The binder covers a patch of the ribonuclease P protein component from a Bacillota bacterium that is made mostly of loops, with a few strand residues and a short helical stretch near the C-terminus. The binder itself is a helical minibinder of 78 residues. All structures and binding effects here are computed, not measured.

The target sequence is: MRKEERLTKRADFSAVYQNGKSLADRYLVLYYFPRPIEGVKVGISVSRKVAGSVGRNRLKRLVREAWRAQSHRVISGYHLIVIVRVAGRNATYAQIVRSLEKLTKKAGLFCNESIIS

The starting binder is: QPTLADHAFAQYKVLAKQNGGDLKKIVKEARKLSLFRKMAAFAKEEPEEYKEAVEKFQKKYKGKDAEDFVKSLDLLVQ

Co-folded model of the target and the binder:
């Protein structure tokens, strides 16, 4: 995941949680909030309830790589937060990729060249 | 599935709030964003399709923010 794609500021996380929309599946929760920015910024959250330090770092790595695989398809102008749920503690890379892609599609965040309808 | 206009309008509303509704400031910032540049290019290259898109947008969205969003796009085209 590229440096310019990282959501890092606590205030930006709070704004997404308070004002954004969310979708969830078994493994992930995806928050998304439109912002007047170029590109996309993504934050990743894994609670201590999900895993210990090593497990949380593993899951964060999997989400970063899953994001990198789809990021070229995502529309500009959003802040996102990806939360790994307890059920996702032992998820494989393939499971995270499918989950993230499904949620991103359901949120309508993949590029659509159509300007009308 | 949201259209390009739907996403641009969502960003416009945030810009408007940040700039107190000052259309000059909003357009200045929007000019830097690829989504707004794509809308402006579409308006210039496909004016009839753009007019249809604006009509559909105006049926879907009402109010001052929606009206000012369309004005901002017109200013970006110039």
């Amino acid at each position: 995941m590229r440096k310019e794609e990282r959501l890092t500021k606590r205030a930006d996380f709070s704004a997404v949680y308070q004002n954004g929309k969310s979708l969830a599946d078994r493994y992930l929760v995806l928050y998304y909030f439109p912002r007047p920015i170029e590109g996309v910024k993504v934050g990743i959250s894994v609670s201590r309830k999900v895993a210990g330090s090593v497990g949380r770092n593993r899951l964060k790595r999997l989400v970063r790589e899953a994001w990198r695989a789809q990021s070229h398809r995502v529309i500009s102008g959003y802040h996102l937060i990806v939360i790994v749920r307890v059920a996702g503690r032992n998820a494989t890379y393939a499971q995270i990729v499918r989950s993230l892609e499904k949620l991103t599609k359901k949120a309508g965040l993949f590029c659509n060249e159509s300007i009308i309808s | 599935q949201p259209t390009l206009a739907d996403h641009a309008f969502a960003q416009y509303k945030v810009l408007a709030k940040q700039n107190g509704g000052d259309l000059k400031k909003i357009v200045k910032e929007a000019r830097k964003l690829s989504l707004f540049r794509k809308m402006a290019a579409f308006a210039k290259e496909e004016p009839e399709e753009y007019k249809e898109a604006v009509e559909k947008f105006q049926k879907k969205y009402k109010g001052k923010d929606a009206e000012d969003f369309v004005k901002s796009l017109d200013l970006l085209v110039q």

Three stretches of the target serve as landmarks: P34 to E38, I75 to Y78, and the tail from G108 to S117. Each round makes one or two substitutions in the parent sequence, meaning the best design so far, and is judged against it.

Round 1 makes T3I in the binder's opening loop, where the threonine lies against target I115, I116 and S117. The variant is predicted to bind the target worse, and it is dropped. The isoleucine keeps only I115, and binder M39 loses its own contact with that residue. A small polar side chain may fit this end of the tail better, despite the hydrophobic neighbours.

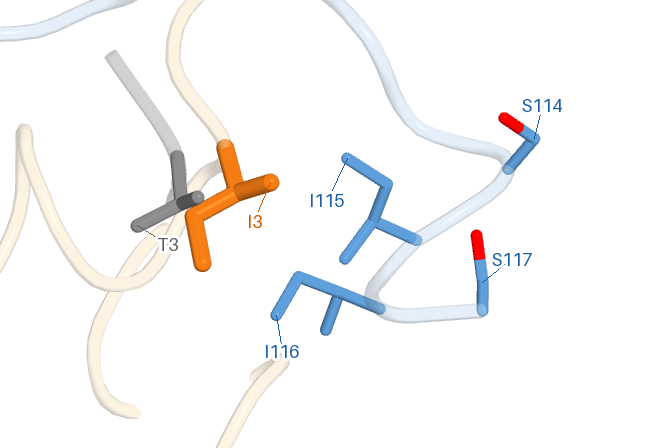
T3I beside target S114 to S117, with the old side chain in gray, the new one in orange and the target residues in blue. Dashes in these pictures mark polar contacts in a single prediction; only those that persist from model to model count as bonds in the text.

Round 2 pairs P2M in the opening loop with E49K in helix 4. The proline rests on target G108, while the glutamate has no steady partner on the target. The pair is predicted to be an affinity-neutral change, so the parent sequence stays. The methionine only brushes target Y78, A107, G108 and N112, and the lysine grazes I116. Such light contacts probably add little.

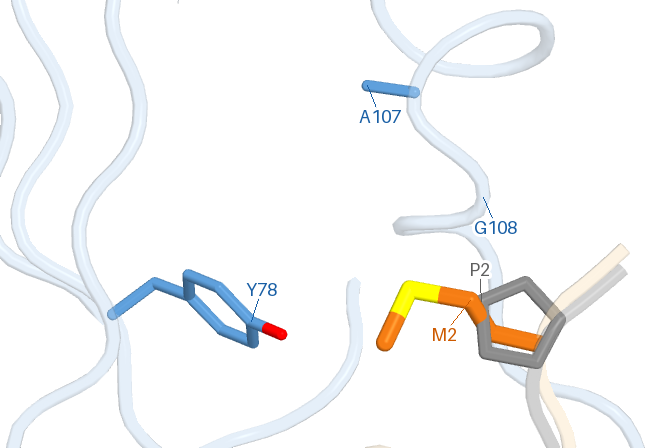
P2M with target Y78, A107 and G108.

Round 3 makes H7L in helix 1. This histidine lies against target I75 and Y78 and hydrogen-bonds to both Y78 and the backbone of G108. When you put H7L into the binder, predicted affinity falls sharply, and the substitution is discarded. No reliable bound arrangement emerges. Leucine is hydrophobic but its side chain cannot hydrogen-bond, so the likely loss is the polar link between two stretches of the target.

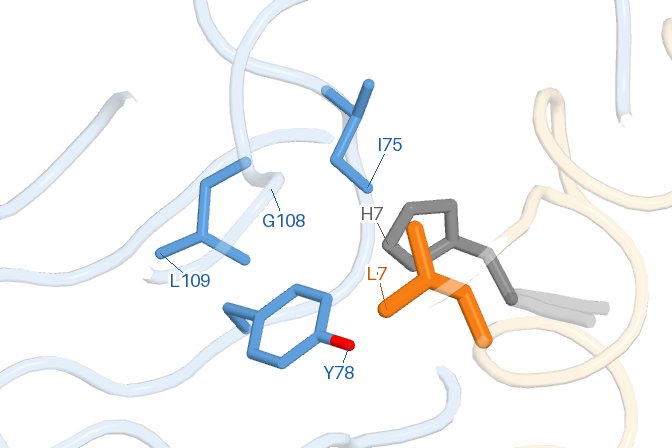
H7L with target I75, Y78, G108 and L109.

Round 4 combines Q11F in helix 1 with K56R in helix 4. The glutamine hydrogen-bonds to the backbone of target S76, and the lysine leans on I116. In silico, affinity declines steeply relative to the parent sequence, which is retained. The variant cannot be placed on the target with confidence. Phenylalanine is bulkier than glutamine and lacks its hydrogen-bonding amide, a plausible cause, though this round alone cannot separate the two substitutions.

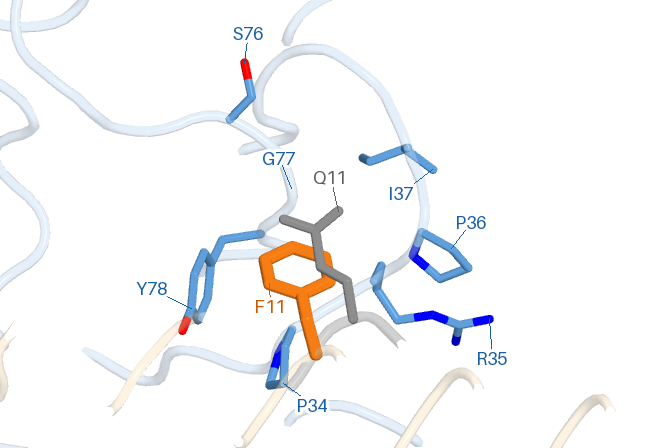
Q11F with target P34 to I37 and S76 to Y78.

Round 5 makes L4F in helix 1 and E49V in helix 4. The leucine touches target I115 and shares a backbone hydrogen bond with S114; the glutamate makes no lasting target contact. The variant is predicted to bind worse and is set aside. The phenylalanine reaches target I75, C111 and I115, and the valine meets I116, but the backbone bond disappears and binder T3 and M39 both lose I115. The new hydrophobic contacts seem to come at the expense of the existing fit.

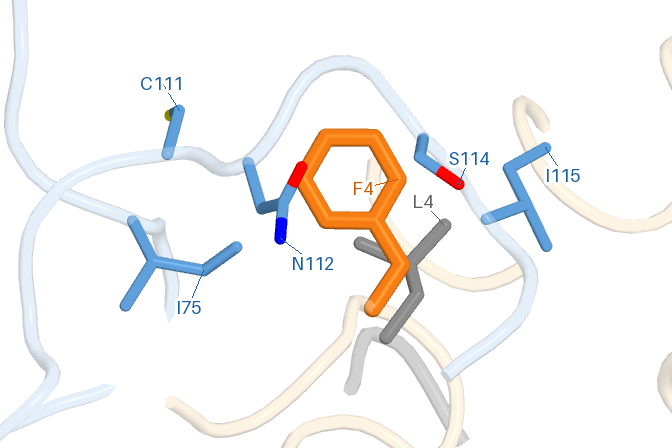
L4F with target I75, C111, N112, S114 and I115.

Round 6 makes K56R alone, replacing the helix 4 lysine that rests on target I116. In the modelled complex this is an affinity-neutral change, and the parent sequence stands. Arginine, also long and positively charged, keeps the same contact. That points to Q11F as the main source of the loss in round 4.

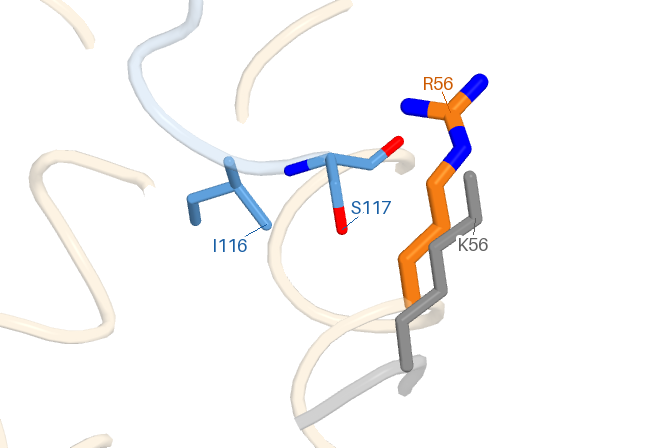
K56R with target I116 and S117.

Round 7 makes L33F in the loop before helix 3, where the leucine sits against target P36 and I37. With L33F in the binder, predicted affinity falls, so leucine stays. The phenylalanine touches the same two residues, and the contacts do not explain the decline.

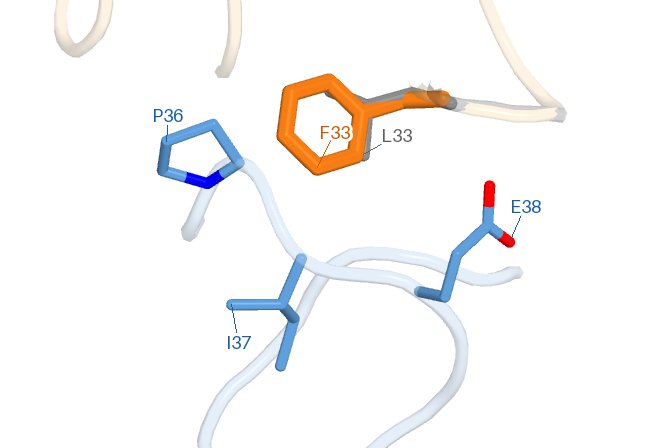
L33F with target P36, I37 and E38.

Round 8 makes Q18E in helix 1, where the glutamine only skims target R35 and P36. In silico, affinity improves over the parent sequence, and Q18E is carried forward. The glutamate forms a salt bridge with R35. Because glutamine and glutamate are nearly the same size, the gain most likely comes from placing a negative charge within reach of the arginine.

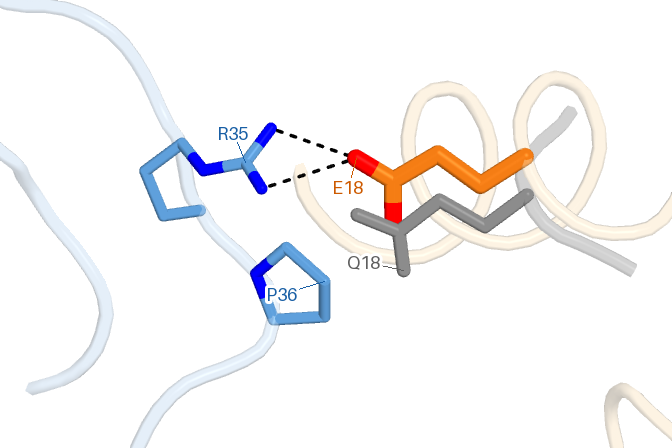
Q18E with target R35 and P36.

Round 9 combines T3Q in the opening loop with H7V in helix 1. In the current parent sequence the threonine touches target S117, and the histidine still engages I75, Y78 and G108. The variant is predicted to bind far worse and is dropped. It has no dependable bound structure. Valine, like leucine, cannot replace the histidine's hydrogen bonds, which fits round 3, although T3Q may contribute.

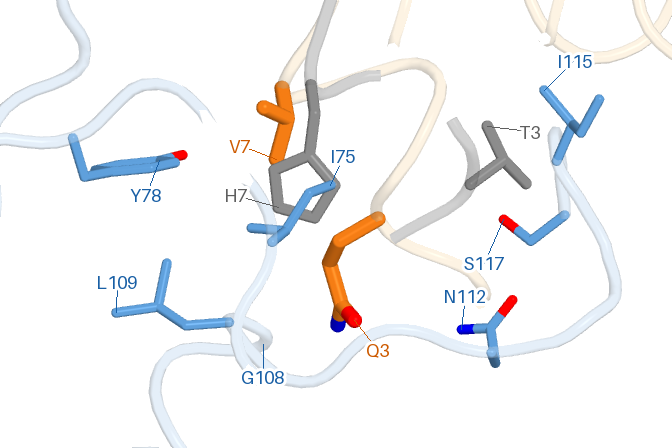
H7V and T3Q with target residues including I75, Y78, G108, I115 and S117.

Round 10 makes E18D in helix 1 and F42N in helix 3. The glutamate pairs with target R35, and the phenylalanine lies on I115. Together they are predicted to be an affinity-reducing change, and neither is kept. The aspartate loses the salt bridge and merely grazes target P36. The asparagine still meets I115, while binder E49 gains contacts with I115 and I116, and binder E52 with I116. Aspartate may be one carbon too short to reach the arginine, but losing a hydrophobic ring at position 42 could also matter.

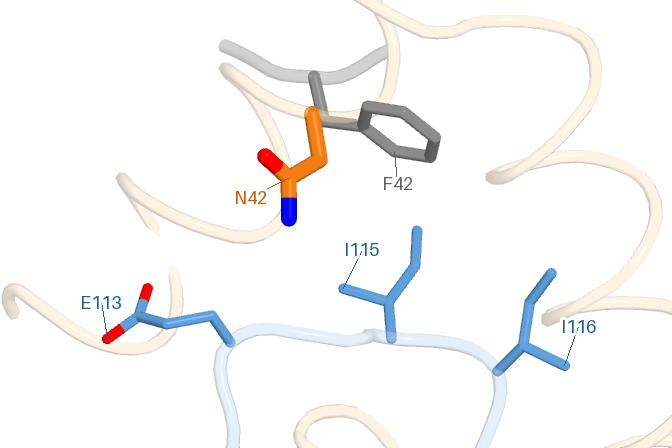
F42N with target E113, I115 and I116.

Round 11 pairs Q1T at the binder's N-terminus with S34L in helix 3. The glutamine lightly touches target K105, G108 and N112, and the serine hydrogen-bonds to target E38 through both backbone and side chain. When you put these into the binder, predicted affinity falls, leaving the parent sequence in place. The threonine brushes only N112. The leucine keeps just the backbone bond to E38, while binder R37 gains a salt bridge to that glutamate. Loss of the serine hydroxyl is a reasonable suspect, though it is not tested alone.

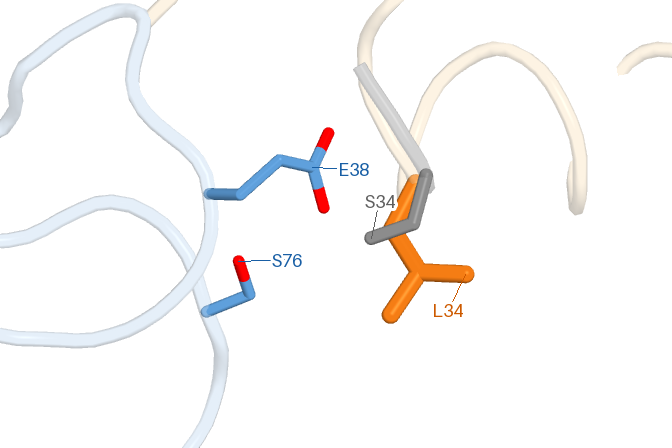
S34L with target E38 and S76.

Round 12 makes A8L in helix 1 and S72F in helix 5, replacing two residues with no steady target contact. Computed affinity improves over the parent sequence, and both are carried forward. Neither new side chain settles against the target. Elsewhere, binder Q11 now touches target G77 and hydrogen-bonds to its backbone, while binder T3 loses S117 and binder A53 loses I116. The larger side chains may adjust how the binder's helices sit, but the effect appears indirect and cannot be assigned to either one.

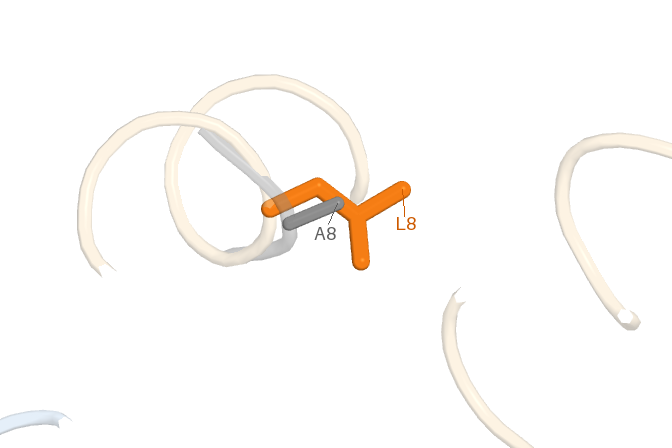
A8L, with no target residue near enough to be drawn.

Round 13 makes L4M at the start of helix 1, where the leucine rests on target I115. The variant is predicted to bind much worse, and leucine is retained. The methionine touches target I75 as well as I115, and binder H7 picks up L109, but binder Q11 loses its hydrogen bond to G77. As with phenylalanine in round 5, a side chain that extends to I75 comes with losses elsewhere, suggesting that extra reach here unsettles the interface.

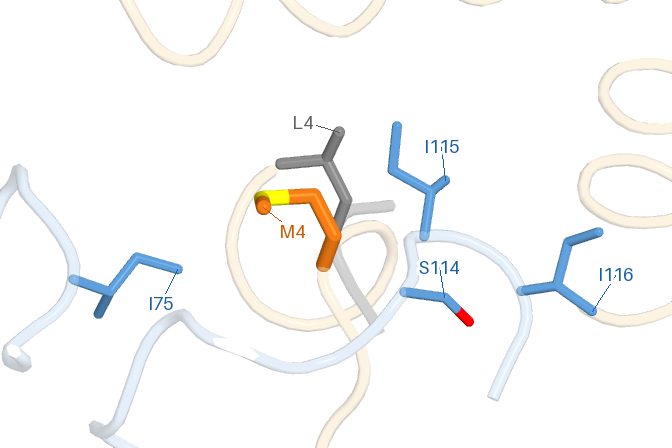
L4M with target I75, S114, I115 and I116.

Round 14 combines P2E in the opening loop with L35W in helix 3. The proline sits on target G108 and the leucine on I75. For the modelled complex this is a strongly affinity-reducing change, and it is discarded. The glutamate only skims target K21, A107 and G108, the tryptophan spreads over I75, S76 and C111, and the binder shifts position. Binder L4 gains I116 and binder H7 settles against G108 and L109, while binder Q11 no longer rests against G77. The large indole may force the shift, though P2E could share responsibility.

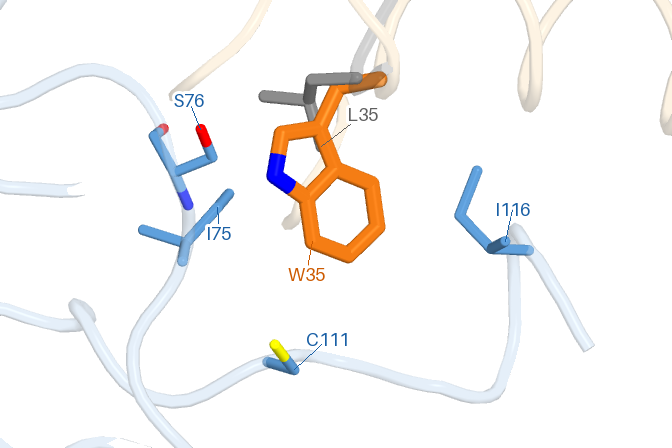
L35W with target I75, S76, C111 and I116.

Round 15 makes L4Y and H7F, both in helix 1. The leucine contacts target I115, and the histidine links I75 and Y78 with G108. With both in the binder, predicted affinity drops steeply, and neither is kept. No trustworthy bound arrangement is found. Phenylalanine offers a ring without histidine's hydrogen-bonding nitrogens, and tyrosine adds bulk at a sensitive position, so either or both could be responsible.

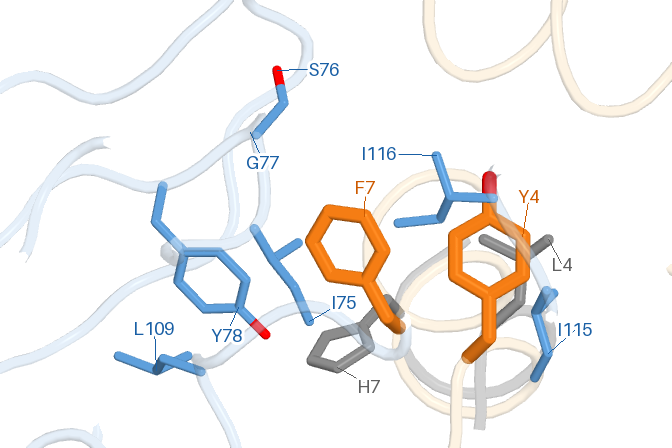
H7F and L4Y with target I75 to Y78, L109, I115 and I116.

Round 16 makes A10P and V14I, both in helix 1. The alanine lies against target P34 and the valine against P36. In silico, affinity improves over the parent sequence, and both are carried forward. Each new residue keeps its predecessor's partner, while binder Q11 gains contact with P36 and binder K38 with I116. Slightly larger nonpolar side chains may fit the target's proline rings more snugly. Proline usually disrupts a helix, so a local change in shape is also possible; the two contributions are not separated.

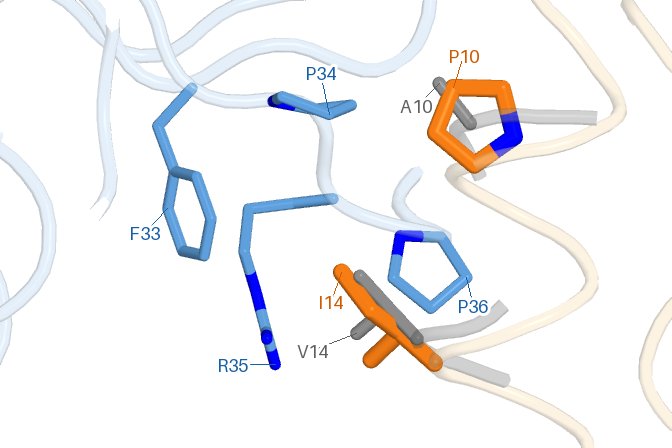
V14I and A10P with target F33, P34, R35 and P36.

Round 17 pairs T3I in the opening loop with S34N in helix 3. In this parent sequence the threonine again touches target S117, and the serine holds E38 through backbone and side chain. The variant is predicted to bind far worse and is dropped. The isoleucine moves onto target I75, I115 and I116, and the asparagine keeps only the backbone bond to E38. Binder D6 gains a backbone hydrogen bond to Y78, but binder P2 loses G108, L4 loses its backbone bond with I115, and K38 loses I116. T3I was already unfavorable alone, and the missing side-chain bond at position 34 may add to the cost.

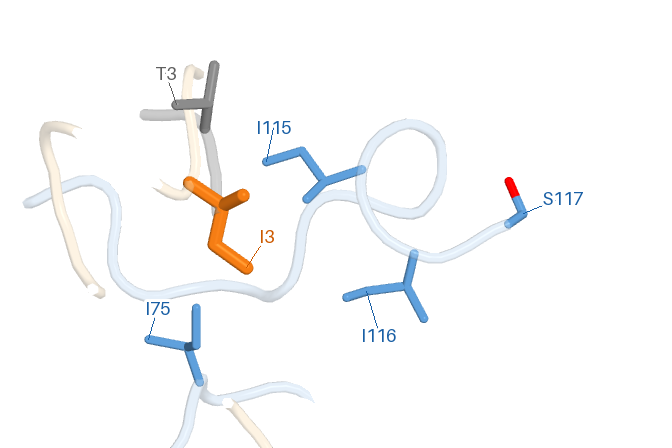
T3I with target I75, I115, I116 and S117.

Round 18 makes L33T in the loop before helix 3 and K38Y within that helix. The leucine spans target P36, I37 and E38, and the lysine rests on I116. The pair is predicted to be a strongly affinity-reducing change, so the parent sequence stays. The binder's placement is too uncertain for contacts to be read. Threonine may cover too little of the target loop, or tyrosine may crowd the tail.

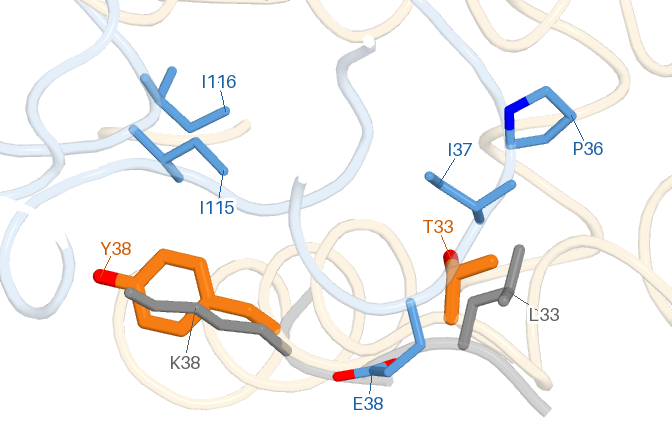
L33T and K38Y with target P36 to E38, I115 and I116.

Round 19 makes F42H in helix 3, where the phenylalanine now lies on target I116. When you put F42H into the binder, predicted affinity falls, and phenylalanine is retained. The histidine still touches I116, but its more polar ring is probably a poorer partner for isoleucine. The polar asparagine of round 10 is consistent with that reading.

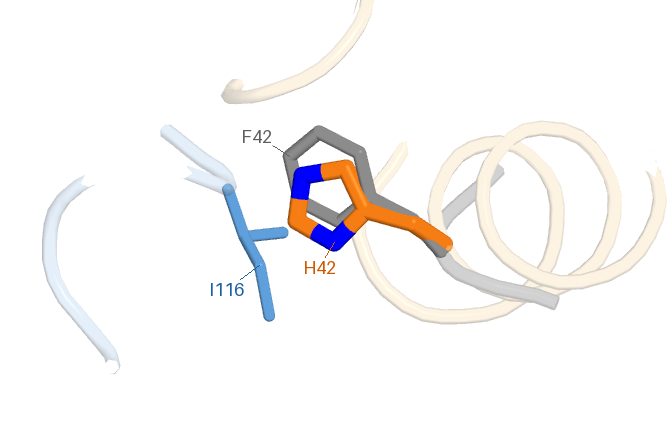
F42H with target I116.

The best design is the one from round 16, carrying A8L, A10P, V14I, Q18E and S72F. It is predicted to bind far better than the starting binder, and its interface is modelled with confidence.

Its sequence is: QPTLADHLFPQYKILAKENGGDLKKIVKEARKLSLFRKMAAFAKEEPEEYKEAVEKFQKKYKGKDAEDFVKFLDLLVQ

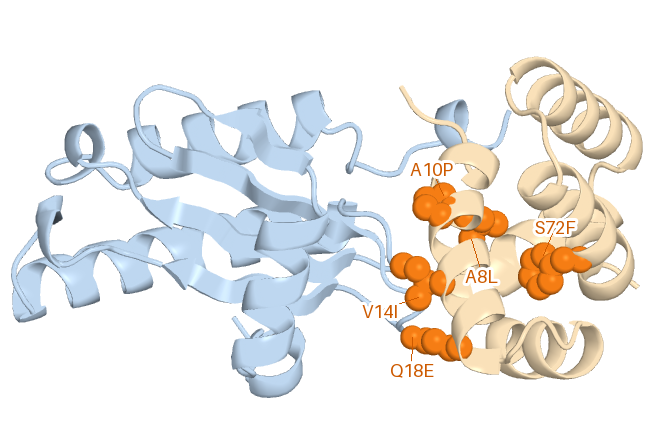
The whole final complex, with the target in pale blue, the binder in pale orange and the side chains that differ from the start as orange spheres.

The predictions favor a binder whose first helix carries much of the interface through well-placed polar groups. These are a histidine at position 7 bonding to target Y78 and the G108 backbone, a glutamine at 11 bonding to the backbone of target S76 and G77, and a glutamate at 18 long enough to reach target R35. Between them, nonpolar binder residues P10, I14 and L15 cover target P34 and P36. Binder L8 and F72 are favored as a pair, without steady target contacts of their own.

Around that helix, the predictions favor leucines at binder positions 33 and 35, against target P36 to E38 and I75 respectively, and a serine at 34 whose hydroxyl reaches target E38. The target's tail is best served by threonine at 3, leucine at 4 and hydrophobic phenylalanine at 42, with binder K38 also resting on I116. The clearest things to avoid are nonpolar replacements at 7 or 11, isoleucine at 3, longer or bulkier side chains at 4 and 33, and a polar residue at 42. Paired substitutions also caution against shortening 18, replacing the serine at 34 or enlarging 35. On this surface, added hydrophobic contact is not predicted to pay when it displaces the hydrogen bonds already there.